# Nanobody mutations against the bacterial acyl carrier protein AcpXL

Target, AcpXL: MNVNEVYPKVSEIIADVLVIDQDDVTVDKSLIMDLGAESIDFLDLVFQLEKEFKIKIPRGQLEKNARGDLAEDEFEKGGALTERGLAALKSYLSEVPAERFKTNMKVNEIPMLFTVETFCKLVVSALQEQQAVEALA

Starting nanobody (numbered sequentially, like the target): DVQLVESGGGVVQPGGSLRLSCVASGYPHPPDFNGWYRQAPGKEREKVAHILIFGYQQYADSAKGRFTISRDESKNTVYLQMNSLRPEDTAAYYCRAANEEDPPYYWGQGTLVTVSS

Modelled complex:
């Protein structure tokens, strides 16, 4: 499956969790900045996506993916992204417009970057991982 | 068994400070979400502050600039630093946590904060 194939259901779930019009839930929208998501809505969203697609999104997967191959102290210092950390984050969140990344970005600002497409990609990735595991069985 | 135990409440004068603590037990991993809520007599429970993955924080308008949520994963503890307290902050304060597998969220028993001369 790809982003276009999961988007209709992902957008429906986002609209339901946030109690908003599905027509407003487009791939480029930030859940926090554009759609008004609160922190607890992220947990509800992930839970509903796992149930709908019958997938698991492992604890810490978003943090691991954002850091990539960098050690923790290569990714951030004192709560602020390093230059290498910012570059790794931009590579991971390639769907996010470049103007949203700040030069002195703090780690705790990363969730403000997450878009509808970010969650579509998360679902696609989890489906592919699940299919690979099932193929080996 | 998941348990959340709040502490640090008490009586303080207007303009004073308190630091609330919430110790979690029974979680196999630190929760992805922690929150502080409060309930004054005769009112509905309301959000005060949340902390999420990456340490992303959200605050109610009434708390913004005065309260700070933080988390110490090594102690499985979440804190609420409350500064510049006002009489309208008087309430029972509740810690909240969620695990990633269960939509029912867990609540603590509460700790009372009274702001009075």

All structures and effects below are a structural model's predictions, plausible but never measured.

## Step 1: G55N and Q58D

In the nanobody's CDR2, Gly55 grazed the target's Asn108, while Gln58 lay against its Glu38 and hydrogen-bonded to its Ser39. With both mutations adopted, the target was predicted to be held more tightly, and this became the template, the best design so far.

Asn55 stayed peripheral. Asp58 kept the bonds to Ser39's backbone and side chain, but put a negative charge near Glu38. These contacts did not explain the gain, and neither mutation was tested alone.

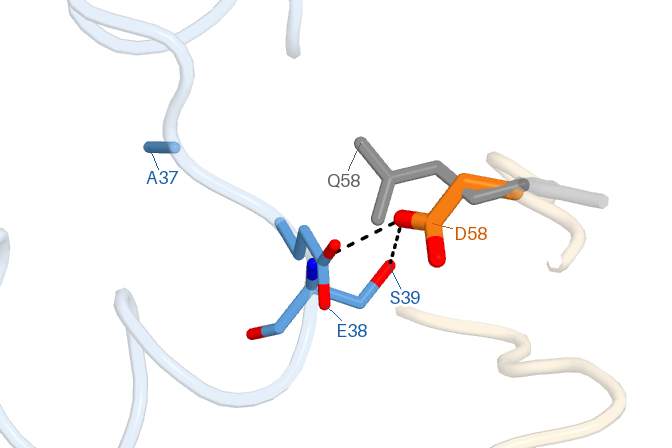
Q58D beside target Ala37, Glu38 and Ser39, with the old side chain gray, the new one orange and target residues blue. In every panel, a dashed line is a polar contact in that particular model; a bond that most other predictions lack is treated as absent in the text.

## Step 2: F33L, F54Y and Y105N

The binder's Phe33 (CDR1) and Tyr105 (CDR3) both covered target Ile40 and Leu43, and Tyr105 also hydrogen-bonded to Asp44. Phe54 (CDR2) sat among the target's Glu63, Val107, Ile110, Pro111 and Phe114. Modelled with the target, the variant seemed a far weaker binder and was dropped.

It could not be placed reliably, so its contacts were unknown. Removing two rings and adding a hydroxyl in greasy surroundings could each have hurt.

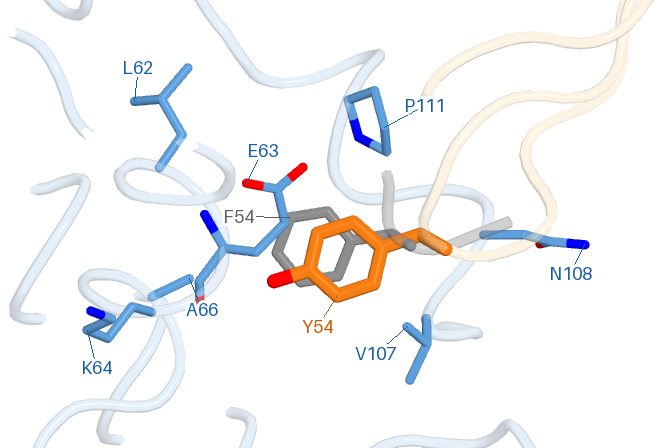
F54Y amid target Leu62, Glu63, Ala66, Val107, Asn108 and Pro111.

## Step 3: E100I

Glu100 in CDR3 rested against the target's Arg59, without a salt bridge. The variant was predicted to outperform the template as a binder, and replaced it.

Ile100 contacted target Leu43 and Val46 instead, while the binder's His29 and Pro30 picked up hydrogen bonds to Arg59. Covering a nonpolar helix face probably paid better than holding an unpaired carboxylate there, even though binder Tyr105 lost its bond to target Asp44.

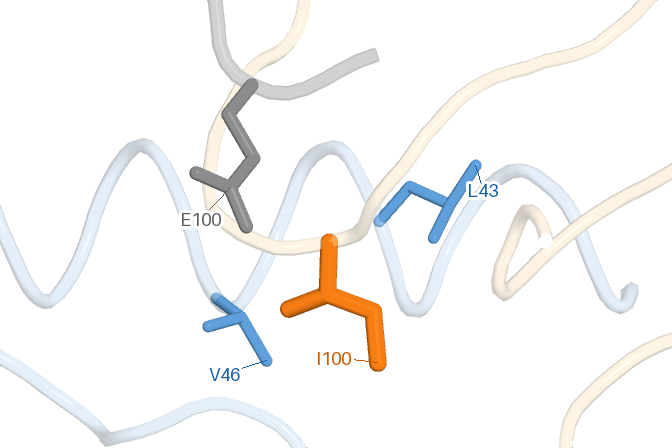
E100I with target Leu43 and Val46, the old binder superimposed on the new pose.

## Step 4: Y56H

The CDR2 residue Tyr56 leaned on the target's Ile32, Pro111 and Met112. Following Y56H, the complex was computed to be less stable, so tyrosine stayed.

His56 kept those neighbours and added a hydrogen bond to the backbone of target Asn108. The smaller, more polar ring presumably covered the hydrophobic patch less well, and the extra bond did not compensate.

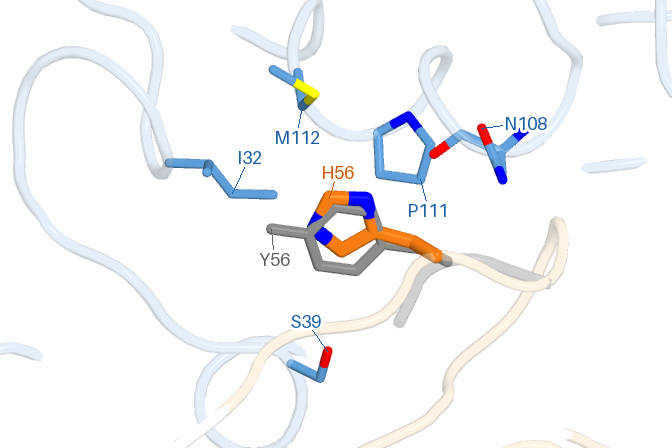
Y56H among target Ile32, Ser39, Asn108, Pro111 and Met112.

## Step 5: P30I and D32G

Both CDR1 residues engaged the target's Arg59, Pro30 through a backbone hydrogen bond and Asp32 through a salt bridge. With these mutations, the predicted hold on the target was much weaker, and the template stood.

Neither new residue kept a lasting contact, and the binder's His29 let go of Arg59 too. Losing the charge pair and loosening the loop were both plausible causes.

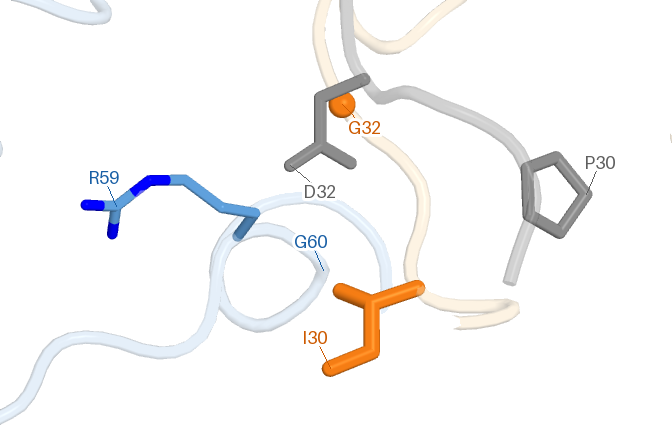
P30I and D32G near target Arg59 and Gly60.

## Step 6: F33W and L52I

Binder Phe33 lay over target Ser39, Ile40 and Leu43, and Leu52 in CDR2 touched Ser39 and Phe42. In the modelled complex, the variant appeared to be a stronger binder, and it became the template.

Trp33 retained the old contacts and added a hydrogen bond to Ser39, whereas Ile52 gave up Phe42. An indole offers both a broad nonpolar face and an NH donor, which may have suited this mixed surface, though its share of the gain was not isolated.

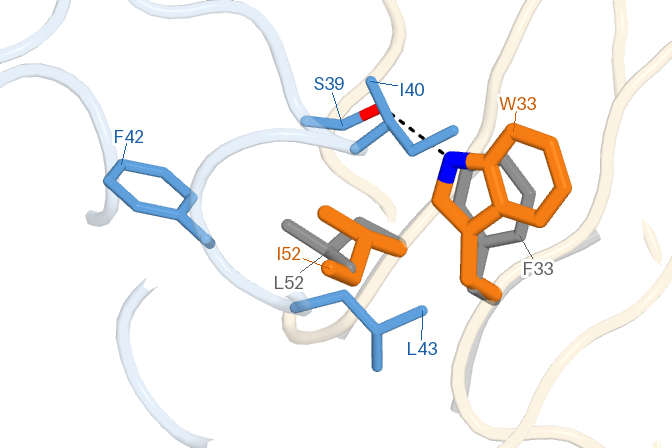
F33W and L52I against target Ser39, Ile40, Phe42 and Leu43.

## Step 7: Y56H, D58E and N99Y

The binder's Tyr56 contacted target Ile32, Ser39, Pro111 and Met112, Asp58 bonded to Ser39, and Asn99 in CDR3 brushed Leu43. The variant was expected roughly to match the template as a binder, and was not kept.

His56 again bonded to Asn108's backbone but left Ser39. Glu58 preserved the Ser39 bonds and lay against Glu38 despite their shared charge, while Tyr99 stayed marginal. Since Y56H alone had cost something earlier, the other mutations may have offset it.

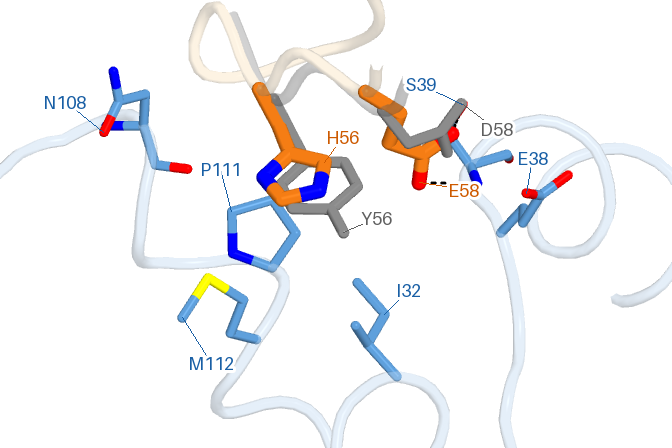
Y56H and D58E with target Ile32, Glu38, Ser39, Asn108, Pro111 and Met112.

## Step 8: I53Y, Y56H and I100L

Ile53 in CDR2 touched target Leu62 and Glu63. Binder Tyr56 occupied its patch around Pro111, and Ile100 covered Leu43 and Val46. After these mutations, predicted stability fell, and the template was unchanged.

Tyr53 had the same partners as isoleucine, His56 repeated its Asn108 bond, and Leu100 also reached target Phe47. Histidine was a reasonable suspect given step 4, but the other mutations could not be cleared.

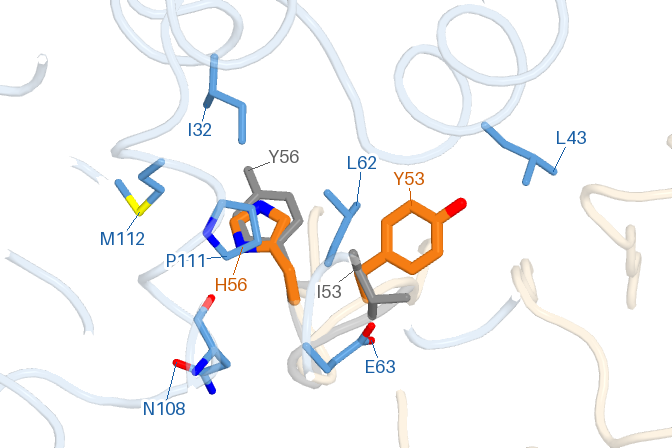
I53Y and Y56H near target Ile32, Leu62, Glu63, Asn108, Pro111 and Met112.

## Step 9: D32R

The binder's Asp32 formed a salt bridge with the target's Arg59. With the charge reversed, the target was predicted to be gripped far more weakly, so aspartate was retained.

Arg32 found its own salt bridge, to target Glu63, but sat against the positive Arg59. The hydrogen bonds from binder His29 to Arg59 and from Trp33 to Ser39 both disappeared. Together with step 5, this suggested that pairing with Arg59 mattered, and that another salt bridge was no substitute.

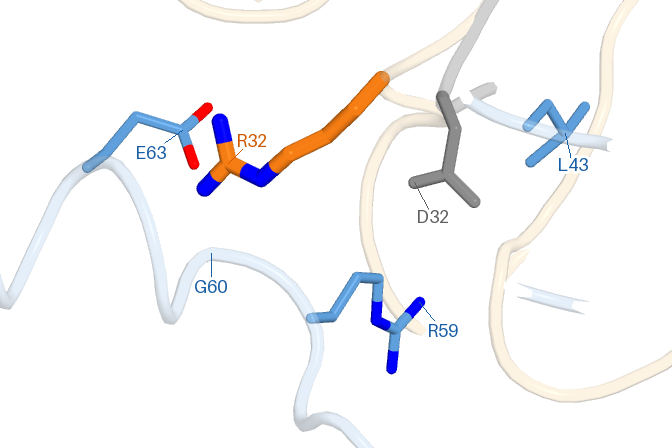
D32R with target Leu43, Arg59, Gly60 and Glu63.

## Step 10: P103R

Pro103 in CDR3 had no persistent contact with the target in this template. The modelled variant seemed no different as a binder and was set aside.

Arg103 formed a salt bridge with target Asp44 and lay against Phe47. At the rim of the interface, these gains may only have repaid the cost of desolvating and ordering a long, flexible side chain.

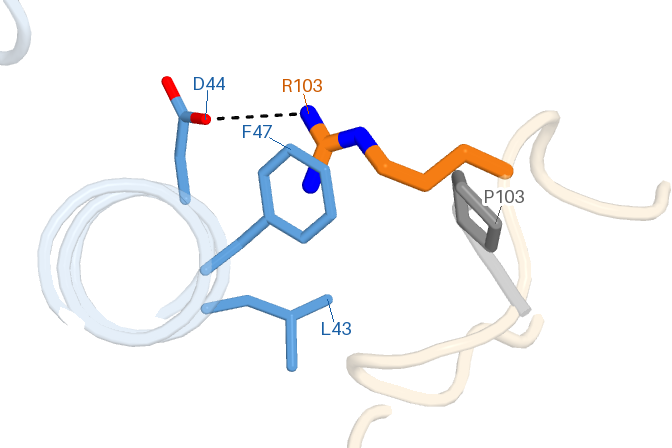
P103R beside target Leu43, Asp44 and Phe47.

## Step 11: I53V and D58Y

Binder Ile53 rested on target Leu62 and Glu63, and Asp58 hydrogen-bonded to Ser39. The template was predicted to remain the better binder by a wide margin, and was kept.

No trustworthy arrangement emerged for the variant. Valine might have underfilled its site, or tyrosine might have crowded the area around Ser39, but there were no contacts to judge by.

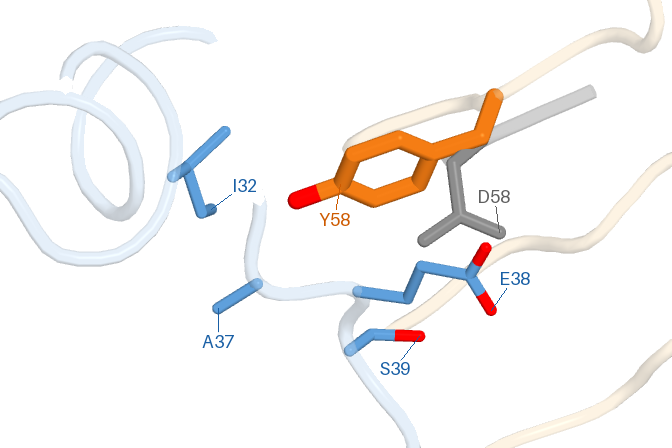
D58Y near target Ile32, Ala37, Glu38 and Ser39.

## Step 12: D58P

Here the binder's Asp58, with its bonds to target Ser39, was changed alone. The computed complex was about equally stable, and Asp58 stayed in the template.

Pro58 only skimmed Ser39, but the binder's His50 gained a hydrogen bond to that serine. The aspartate's bonds therefore looked dispensable, perhaps because a neighbour could take over. This also made their loss an unlikely sole explanation for step 11.

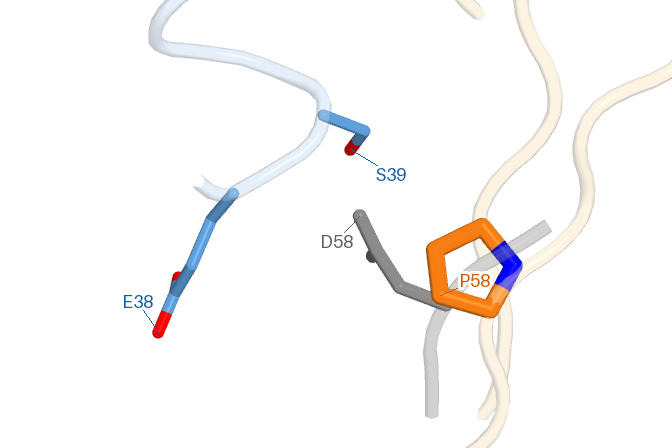
D58P next to target Glu38 and Ser39.

## Step 13: F54G

The binder's Phe54 filled a pocket lined by target Leu62, Glu63, Ala66, Val107, Ile110, Pro111 and Phe114, and its backbone bonded to that of Asn108. With glycine there, the predicted hold on the target weakened greatly, and the mutation was discarded.

Gly54 made only glancing contacts, and the adjacent Ile53 came away from target Leu62 and Glu63. The ring probably served as an anchor, burying hydrophobic surface and positioning the rest of CDR2.

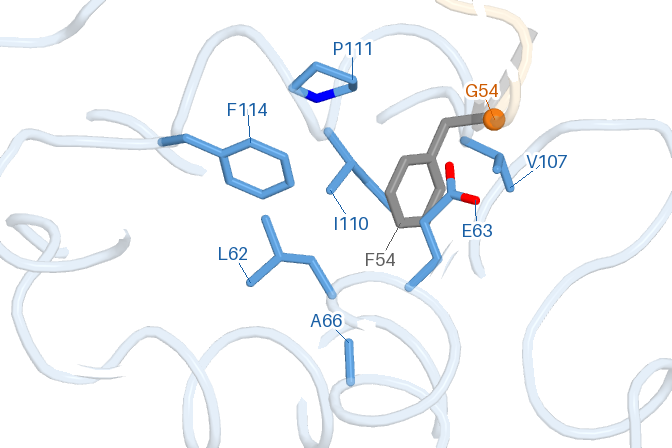
F54G within target Leu62, Glu63, Ala66, Val107, Ile110, Pro111 and Phe114.

## Step 14: I53F

Next to that anchor, binder Ile53 touched target Leu62 and Glu63. Modelled in the complex, the I53F variant looked like a stronger binder and took over as the template.

Phe53 kept Leu62, left Glu63 and reached the target's Phe42, Pro111 and Phe114. The binder's framework residue Glu73 also gained a salt bridge to Arg59. The ring likely filled hydrophobic space that isoleucine had missed. Tyrosine had not made these contacts in step 8, possibly because its hydroxyl resisted burial.

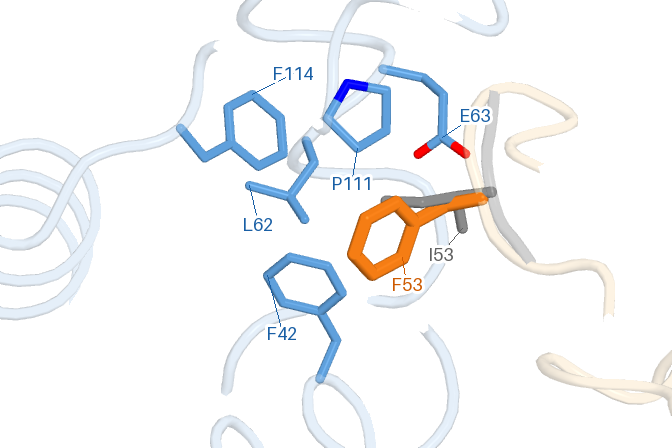
I53F among target Phe42, Leu62, Glu63, Pro111 and Phe114.

## Step 15: N99F

The binder's Asn99 had only a slight contact with target Leu43. The variant was predicted to bind about as well as the template, which stayed in place.

Phe99 made no stable contact, and only small shifts occurred elsewhere. With no target surface to cover, the added ring apparently had little to offer.

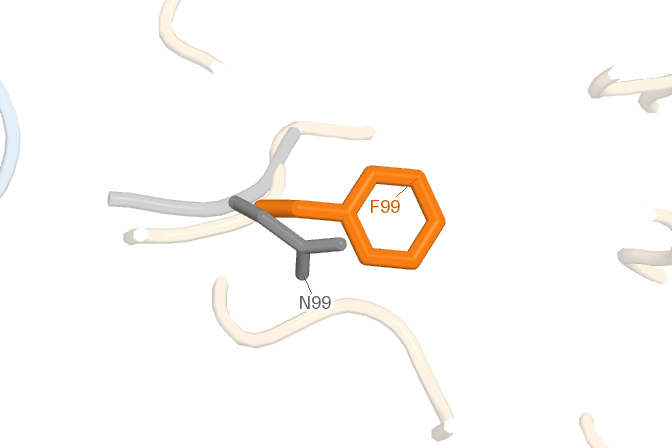
N99F, with no target residue close enough to be drawn.

## Step 16: A98G

Ala98 in CDR3 likewise just grazed target Leu43. Following A98G, the modelled stability was essentially unchanged, and the mutation was not adopted.

Gly98 remained at the fringe, while binder Ile100 extended to target Phe47. The missing methyl group had presumably contributed little.

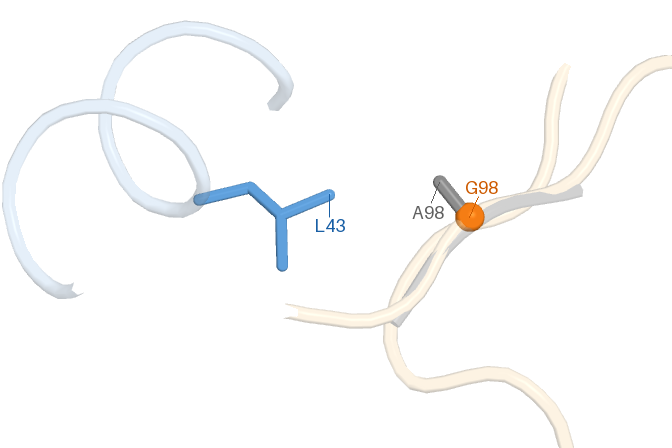
A98G near target Leu43.

## Step 17: A98G, N99F and P104A

Binder Ala98 and Asn99 skirted target Leu43, and Pro104, also in CDR3, had no regular partner. With these mutations together, the target was predicted to be held more tightly, and the variant became the template.

The new residues were just as peripheral. Elsewhere, binder Asp32 settled against target Arg59 and Phe53 lost Phe114, so contacts did not explain the gain. A98G and N99F had each been neutral alone, which pointed to P104A or the combination, perhaps acting through loop shape.

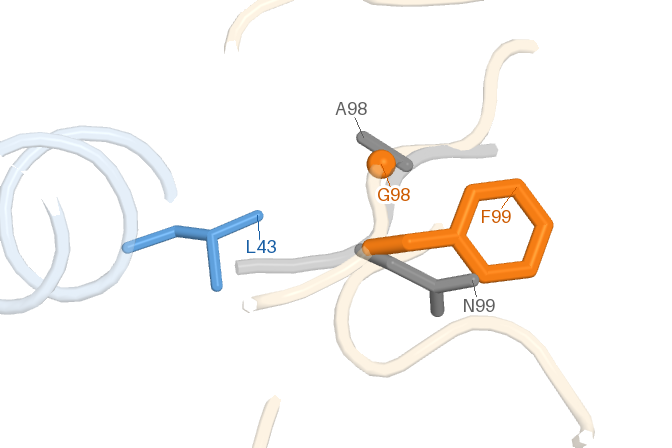
A98G and N99F near target Leu43.

## The resulting design

The best design came from step 17 and carried F33W, L52I, I53F, G55N, Q58D, A98G, N99F, E100I and P104A. It was predicted to bind far better than the starting nanobody, with a confidently modelled interface.

Its sequence: DVQLVESGGGVVQPGGSLRLSCVASGYPHPPDWNGWYRQAPGKEREKVAHIIFFNYQDYADSAKGRFTISRDESKNTVYLQMNSLRPEDTAAYYCRAGFIEDPAYYWGQGTLVTVSS

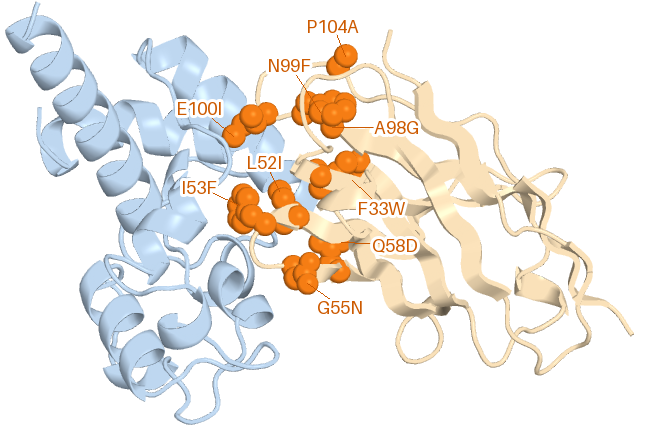
The whole complex, with the target pale blue, the binder pale orange and side chains that differ from the start as orange spheres.

## What AcpXL wants from a binder

The predictions favored an aromatic CDR2. Binder Phe54 filled the target's pocket around Leu62, Val107, Ile110, Pro111 and Phe114, and Phe53 extended the coverage to Phe42. At position 56, tyrosine was preferred to histidine against target Ile32, Pro111 and Met112.

Along the target helix bearing Ile40, Leu43 and Val46, they favored large nonpolar surfaces: binder Trp33, Ile100 and Tyr105, with the two aromatics also hydrogen-bonding to Ser39 and Asp44, respectively. Only Ile100 was tested on its own.

The target's Arg59 called for an acid at binder position 32, supported by His29, the Pro30 backbone and Glu73. Binder position 58 was more forgiving, accepting aspartate, proline and apparently glutamate, and single mutations at 98, 99 and 103 mattered little.

The predictions argued against emptying the Phe54 pocket, putting a positive charge beside Arg59, or trading hydrophobic coverage for an extra polar contact. A new hydrogen bond or salt bridge did not by itself mean better predicted binding.